# Reading a nanobody interface with BolA-like protein 3

The target is BolA-like protein 3 from a flatworm (Platyhelminthes), possibly a single domain of it. The binder is a 112-residue nanobody.

Target sequence: MFMPVFGKKPCNIALFARLLATVGETRLTKILAKTFVKARLIEVSDVSGGCGAMYKIRIESEDFGGMSVLSQHRAVKEALKSEIKDMHGLTISTKY

Starting nanobody: EVQLVESGGGLVQAGGSLRLSCVASGITISNHIMAWYRQPPGNERDWVATIGDVYENYADSVKGRFTVSRDNAKNTLYLQMNSLEPEDTATYYCWDHENDIWGQGTLVTVSS

The site spans target strand residues Arg40 to Glu43, the preceding loop from Phe36 to Ala39, and a helix face bearing Thr26, Thr29, Lys30 and Ala33. Leu19, Leu20, Arg58 and Glu62 lie nearby. Numbering runs sequentially along each chain, without an antibody scheme.

All structures and binding outcomes here are computed, and none has been tested by experiment. Each round mutates the template, the best nanobody so far.

## Round 1: isoleucine 33 to tyrosine

Does a large aromatic suit this CDR1 position?

Result: The variant is predicted to bind far worse. Ile33 rests against the target's Leu41 and Glu43, whereas the tyrosine variant cannot be placed reliably. The ring may be too bulky here.

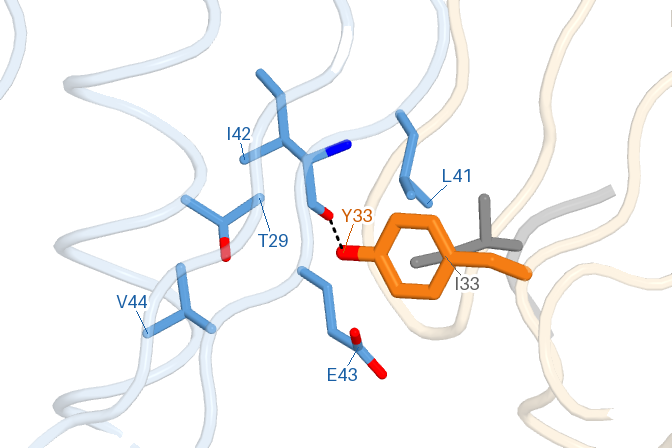
Isoleucine 33 to tyrosine near target Leu41 and Glu43, with the old side chain gray, the new one orange and target residues blue. Each close-up shows one of several predicted models, with close polar atoms joined by dashes; the text goes by what most predictions agree on, which may be fewer bonds.

## Round 2: histidine 97 to serine

What happens when CDR3 trades a ring for a small hydroxyl side chain?

Result: Predicted affinity decreases sharply. His97 lies against the target's Leu41 and Glu43 and hydrogen-bonds to the latter. With serine, probably too short to reach them, no dependable complex emerges.

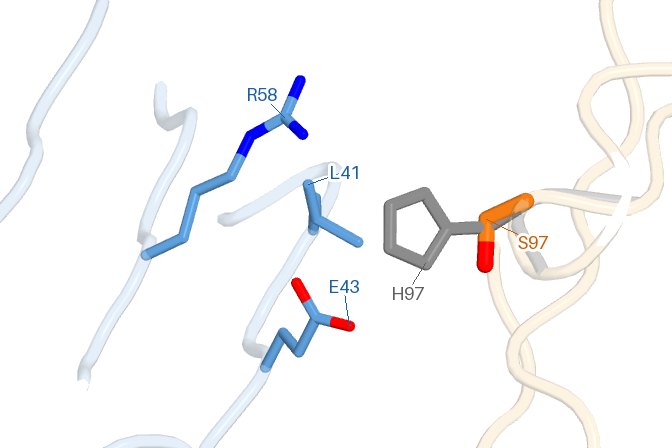
Histidine 97 to serine, overlaid on the template's pose, near target Leu41, Glu43 and Arg58.

## Round 3: tyrosine 55 to glutamine

Can a flexible amide replace this CDR2 aromatic?

Result: The nanobody is predicted to bind much worse, and its position becomes uncertain. Tyr55 nestles among the target's Thr29, Ala33 and Ile42 and hydrogen-bonds to the Ile42 backbone. Glutamine presumably covers this largely nonpolar patch poorly.

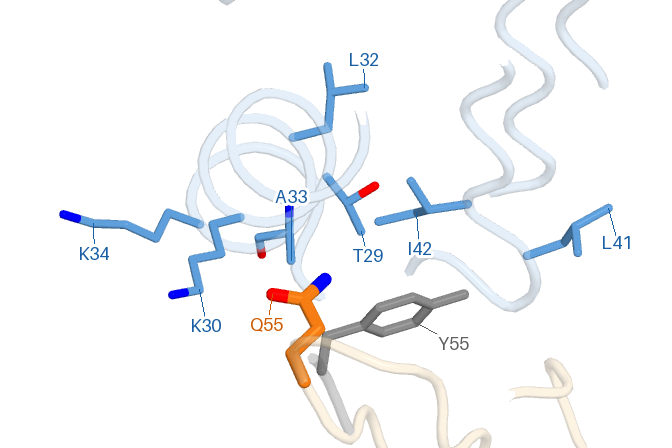
Tyrosine 55 to glutamine, overlaid on the template's pose, near target Thr29, Ala33 and Ile42.

## Round 4: tyrosine 55 to arginine, asparagine 57 to methionine

How do two long side chains fare in CDR2?

Result: Predicted affinity decreases steeply, with no trustworthy pose. The pair removes both the Tyr55 ring and Asn57, which hydrogen-bonds to the target's Ala39 backbone. Round 3 makes the missing ring a suspect, though neither mutation is isolated.

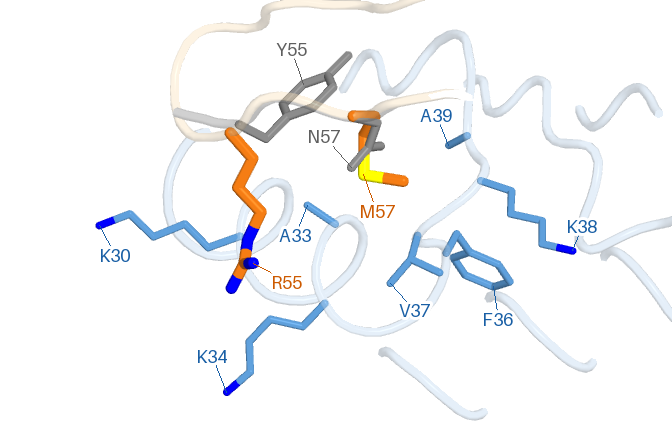
Arginine 55 and methionine 57, overlaid on the template's pose, near target Ala33, Lys34 and Ala39.

## Round 5: tyrosine 58 to phenylalanine

Does this CDR2 hydroxyl matter?

Result: Predicted affinity is essentially unchanged, and the template stays. Neither ring makes lasting contact with the target.

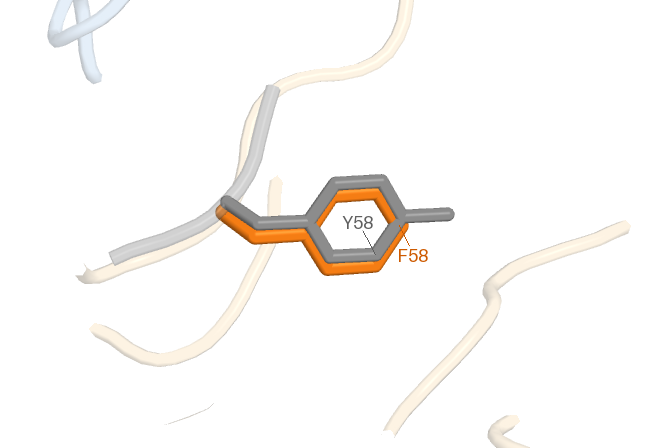
Tyrosine 58 to phenylalanine, with no target residue close enough to draw.

## Round 6: asparagine 57 to tyrosine

What does an extra aromatic do in CDR2?

Result: This variant is predicted to bind far worse. Asn57 bonds to the target's Ala39 backbone, but with tyrosine the complex is poorly defined. Its long, rigid side chain may not fit beside the target loop.

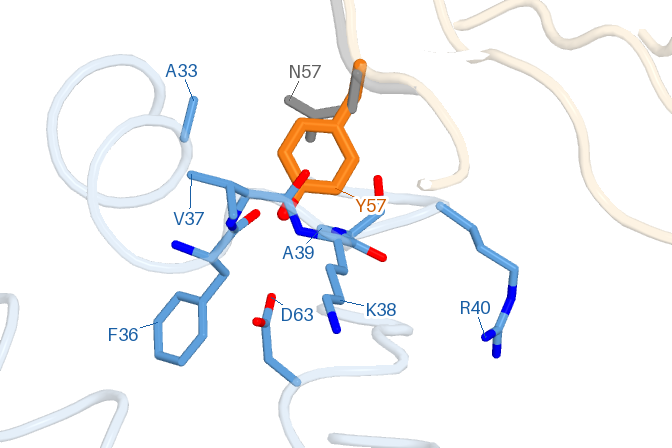
Asparagine 57 to tyrosine, overlaid on the template's pose, near target Ala33, Val37 and Ala39.

## Round 7: tyrosine 55 to lysine, asparagine 57 to glycine

How does CDR2 respond to a positive charge and a glycine?

Result: Predicted affinity decreases greatly, and no clear docking remains. Lysine seems ill suited to Tyr55's place by the target's Ala33 and Ile42, while glycine removes the amide beside target Ala39. Either could be responsible.

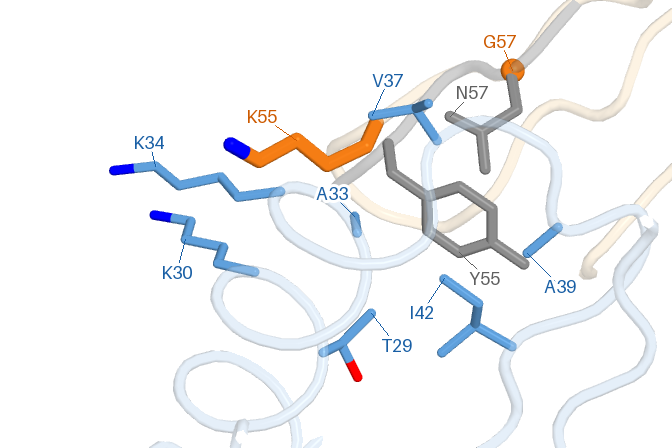
Lysine 55 and glycine 57, overlaid on the template's pose, near target Ala33, Ala39 and Ile42.

## Round 8: glycine 52 to serine

Does adding a small side chain to CDR2 make a difference?

Result: The variant is predicted to bind better and becomes the template. Contacts do not explain this, since neither residue steadily touches the target. Serine, less flexible than glycine, may stabilize the loop's shape.

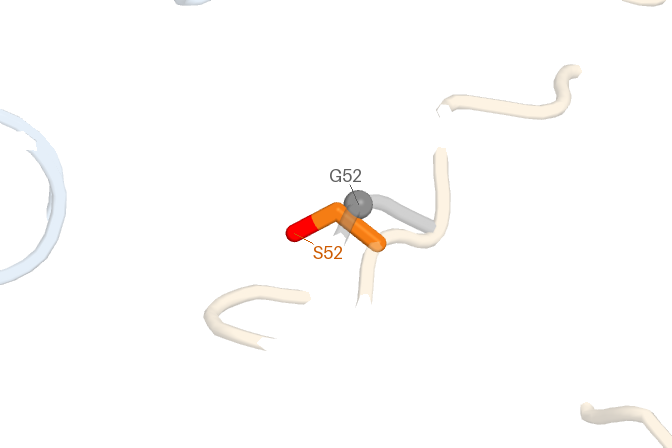
Glycine 52 to serine, with no target residue close enough to draw.

## Round 9: threonine 50 to arginine, tyrosine 55 to arginine

What do two arginines bring to CDR2?

Result: A large decrease in predicted affinity follows, without a reliable pose. Thr50 leans on the target's Arg40 and hydrogen-bonds to its backbone. Arginine there could crowd or repel Arg40, but the Tyr55 ring is lost too.

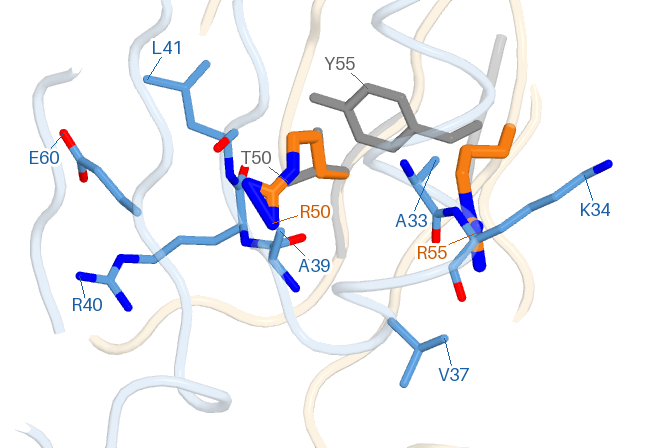
Arginines 50 and 55, overlaid on the template's pose, near target Ala33, Arg40 and Leu41.

## Round 10: asparagine 31 to phenylalanine, threonine 50 to isoleucine

Do hydrophobic replacements suit CDR1 and CDR2?

Result: The pair is predicted to bind much worse, leaving the arrangement unresolved. In this template Asn31 only grazes the target's Arg18, Leu19 and Leu20. Thr50 bonds to the target's Arg40 backbone, so losing its hydroxyl is a plausible, unisolated cause.

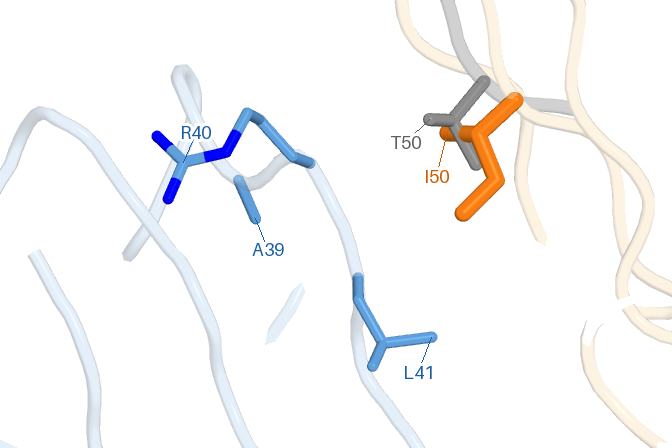
Threonine 50 to isoleucine near target Ala39, Arg40 and Leu41.

## Round 11: threonine 28 to tryptophan, asparagine 57 to methionine

What comes of enlarging one residue in CDR1 and another in CDR2?

Result: Predicted affinity stays about level, and the template is retained. Position 28 engages the target neither before nor after. Met57 exchanges the hydrogen bond to target Ala39 for packing against Ala33 and Ala39.

Losses elsewhere may offset that packing. The nanobody's Asp60 loses its salt bridge to target Lys38, Trp47 slips off target Ala39, and Thr50 stops leaning on target Arg40. The nanobody's Glu98 also nears the like-charged target Glu43.

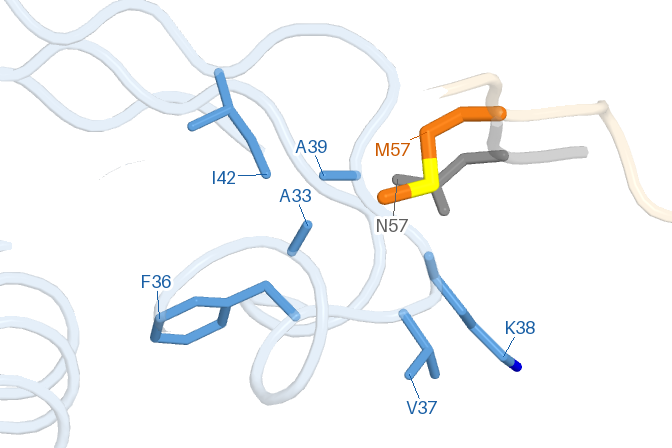
Asparagine 57 to methionine near target Ala33, Val37 and Ala39.

## Round 12: isoleucine 33 to threonine, asparagine 57 to histidine

How does a smaller CDR1 residue combine with a polar ring in CDR2?

Result: Predicted affinity increases, and both mutations join the template. Thr33 merely brushes the target's Leu41, where isoleucine lay against Leu41 and Glu43. His57 keeps the backbone bond to target Ala39, adds one to Ala33, and fits against Ala33, Val37 and Ala39. Framework Trp47 also reaches target Glu62.

Histidine offers both packing and hydrogen bonding in a ring smaller than tyrosine's. That may explain the gain, although the two mutations arrive together.

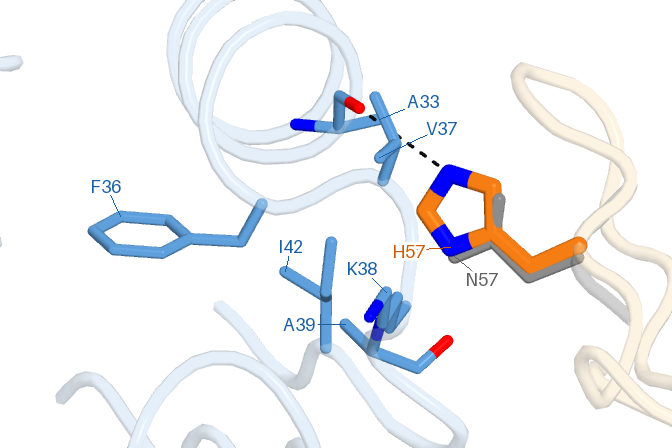
Asparagine 57 to histidine near target Ala33, Val37 and Ala39.

## Round 13: tyrosine 55 to phenylalanine

What is the hydroxyl on this CDR2 ring worth?

Result: Predicted binding holds about steady, so Tyr55 stays. Phenylalanine loses the bond to the target's Ile42 backbone but still sits among Thr29, Ala33 and Ile42. Together with round 3, this suggests that the ring matters more than the hydroxyl.

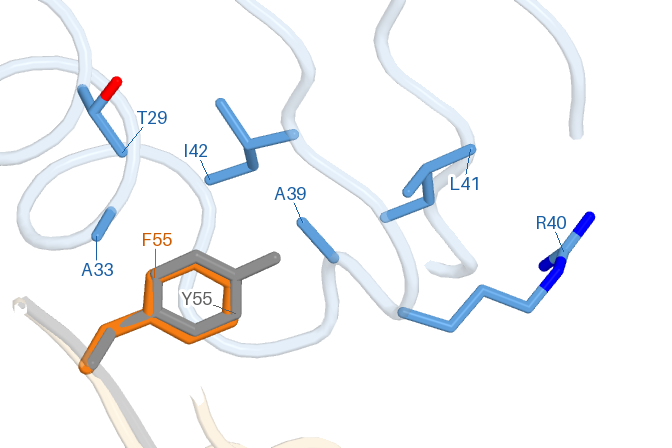
Tyrosine 55 to phenylalanine near target Thr29, Ala33 and Ile42.

## Round 14: threonine 50 to leucine

Can leucine stand in for this CDR2 threonine?

Result: The nanobody is predicted to bind far worse and has no settled pose. Leucine lacks a hydroxyl for the target's Arg40 backbone. Arginine, isoleucine and leucine are all larger than threonine, so size may count as well.

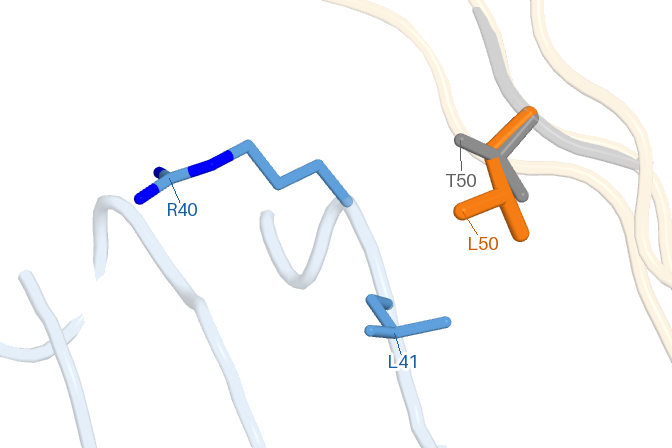
Threonine 50 to leucine, overlaid on the template's pose, near target Arg40 and Leu41.

## Round 15: asparagine 31 to threonine

Does it matter which small polar residue occupies this CDR1 position?

Result: Predicted affinity barely moves, and the template stands. Asn31 hydrogen-bonds to the target's Leu19 backbone, while threonine makes no lasting contact. That peripheral bond appears dispensable.

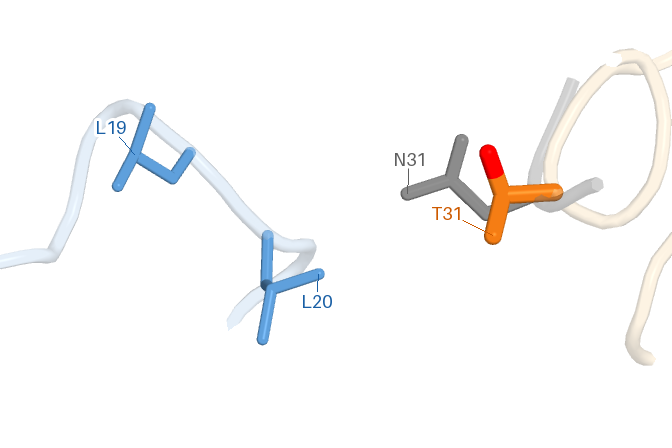
Asparagine 31 to threonine near target Leu19 and Leu20.

## Round 16: aspartate 53 to serine, glutamate 98 to arginine

What follows from replacing acids in CDR2 and CDR3?

Result: The variant is predicted to bind about equally well and is not carried forward. Neither acid steadily contacts the target, nor does Ser53. Arg98 only skims the target's Leu19.

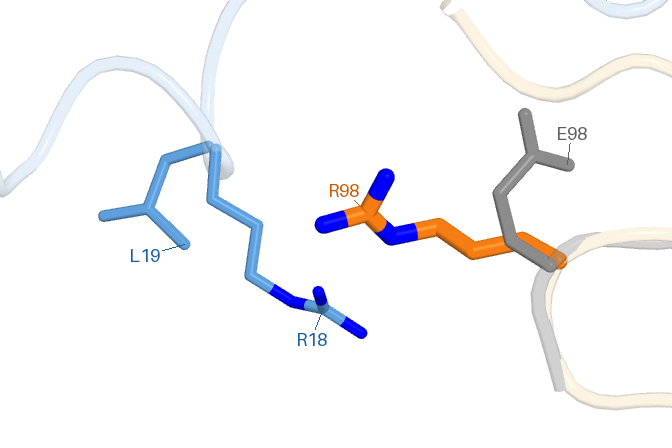
Glutamate 98 to arginine near target Arg18 and Leu19.

## Round 17: serine 52 to glycine

How does the current template respond to glycine's return in CDR2?

Result: Predicted affinity decreases sharply. Position 52 still has no steady target contact. His57 gains a bond to the target's Phe36 backbone and Trp47 loses touch with target Glu62, shifts that hardly explain so large a drop. As in round 8, serine may act through loop shape.

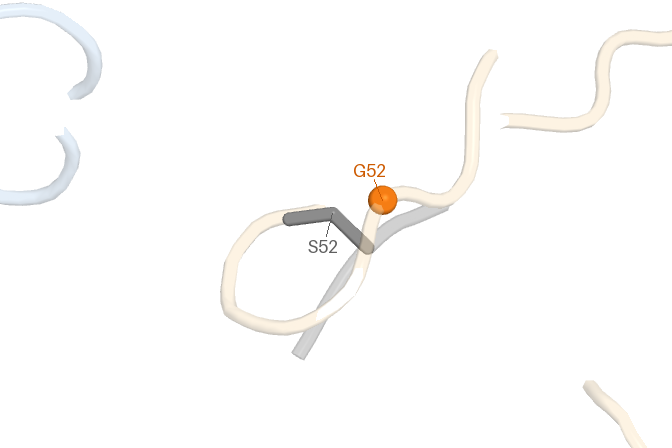
Serine 52 to glycine, with no target residue close enough to draw.

## Round 18: aspartate 53 to glutamate, histidine 57 to asparagine

What happens when CDR2 takes a longer acid and regains its amide?

Result: The pair is predicted to bind worse. Position 53 stays clear of the target either way. Asn57 retains only the backbone bond to target Ala39, giving up histidine's bond to Ala33 and its packing. This points to histidine's value, though Glu53 could contribute to the decrease.

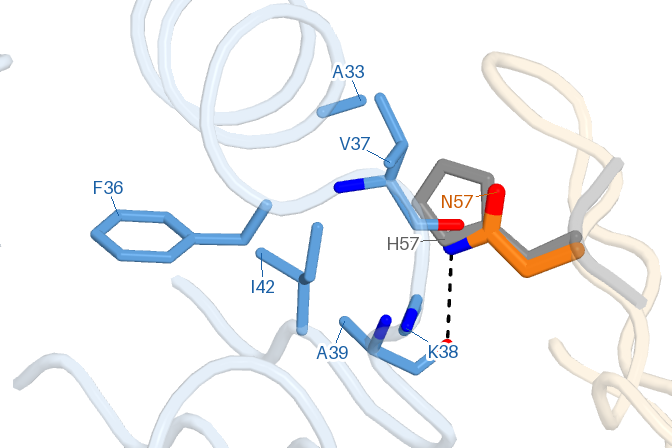
Histidine 57 to asparagine near target Ala33, Val37 and Ala39.

## What the predictions favor

The best design comes from round 12 and carries isoleucine 33 to threonine, glycine 52 to serine and asparagine 57 to histidine. It is predicted to bind far better than the starting nanobody, with a confidently modelled interface.

Final nanobody: EVQLVESGGGLVQAGGSLRLSCVASGITISNHTMAWYRQPPGNERDWVATISDVYEHYADSVKGRFTVSRDNAKNTLYLQMNSLEPEDTATYYCWDHENDIWGQGTLVTVSS

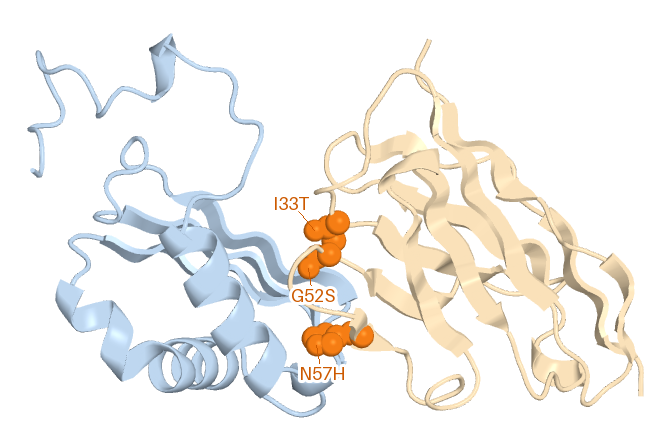
The final complex, with the target pale blue, the nanobody pale orange and the changed side chains as orange spheres.

CDR2 carries much of the interface. The predictions favor small, polar Thr50 against the target's Arg40 backbone, an aromatic ring at 55 among target Thr29, Ala33 and Ile42, and histidine at 57 beside target Ala33, Val37 and Ala39. They also favor serine over glycine at 52, despite its lack of direct contact.

His97, which in the final design rests on target Leu41, fares much better than serine. Val54 meets the target's helix, Trp47 covers target Lys38 to Arg40 and Glu62, and Asp60 pairs with target Lys38, though these three remain untested by mutation. Positions 28, 31, 53, 58 and 98 tolerate some change.

The predictions argue against tyrosine at 33 or 57, larger side chains at 50, and flexible polar or charged replacements for the ring at 55.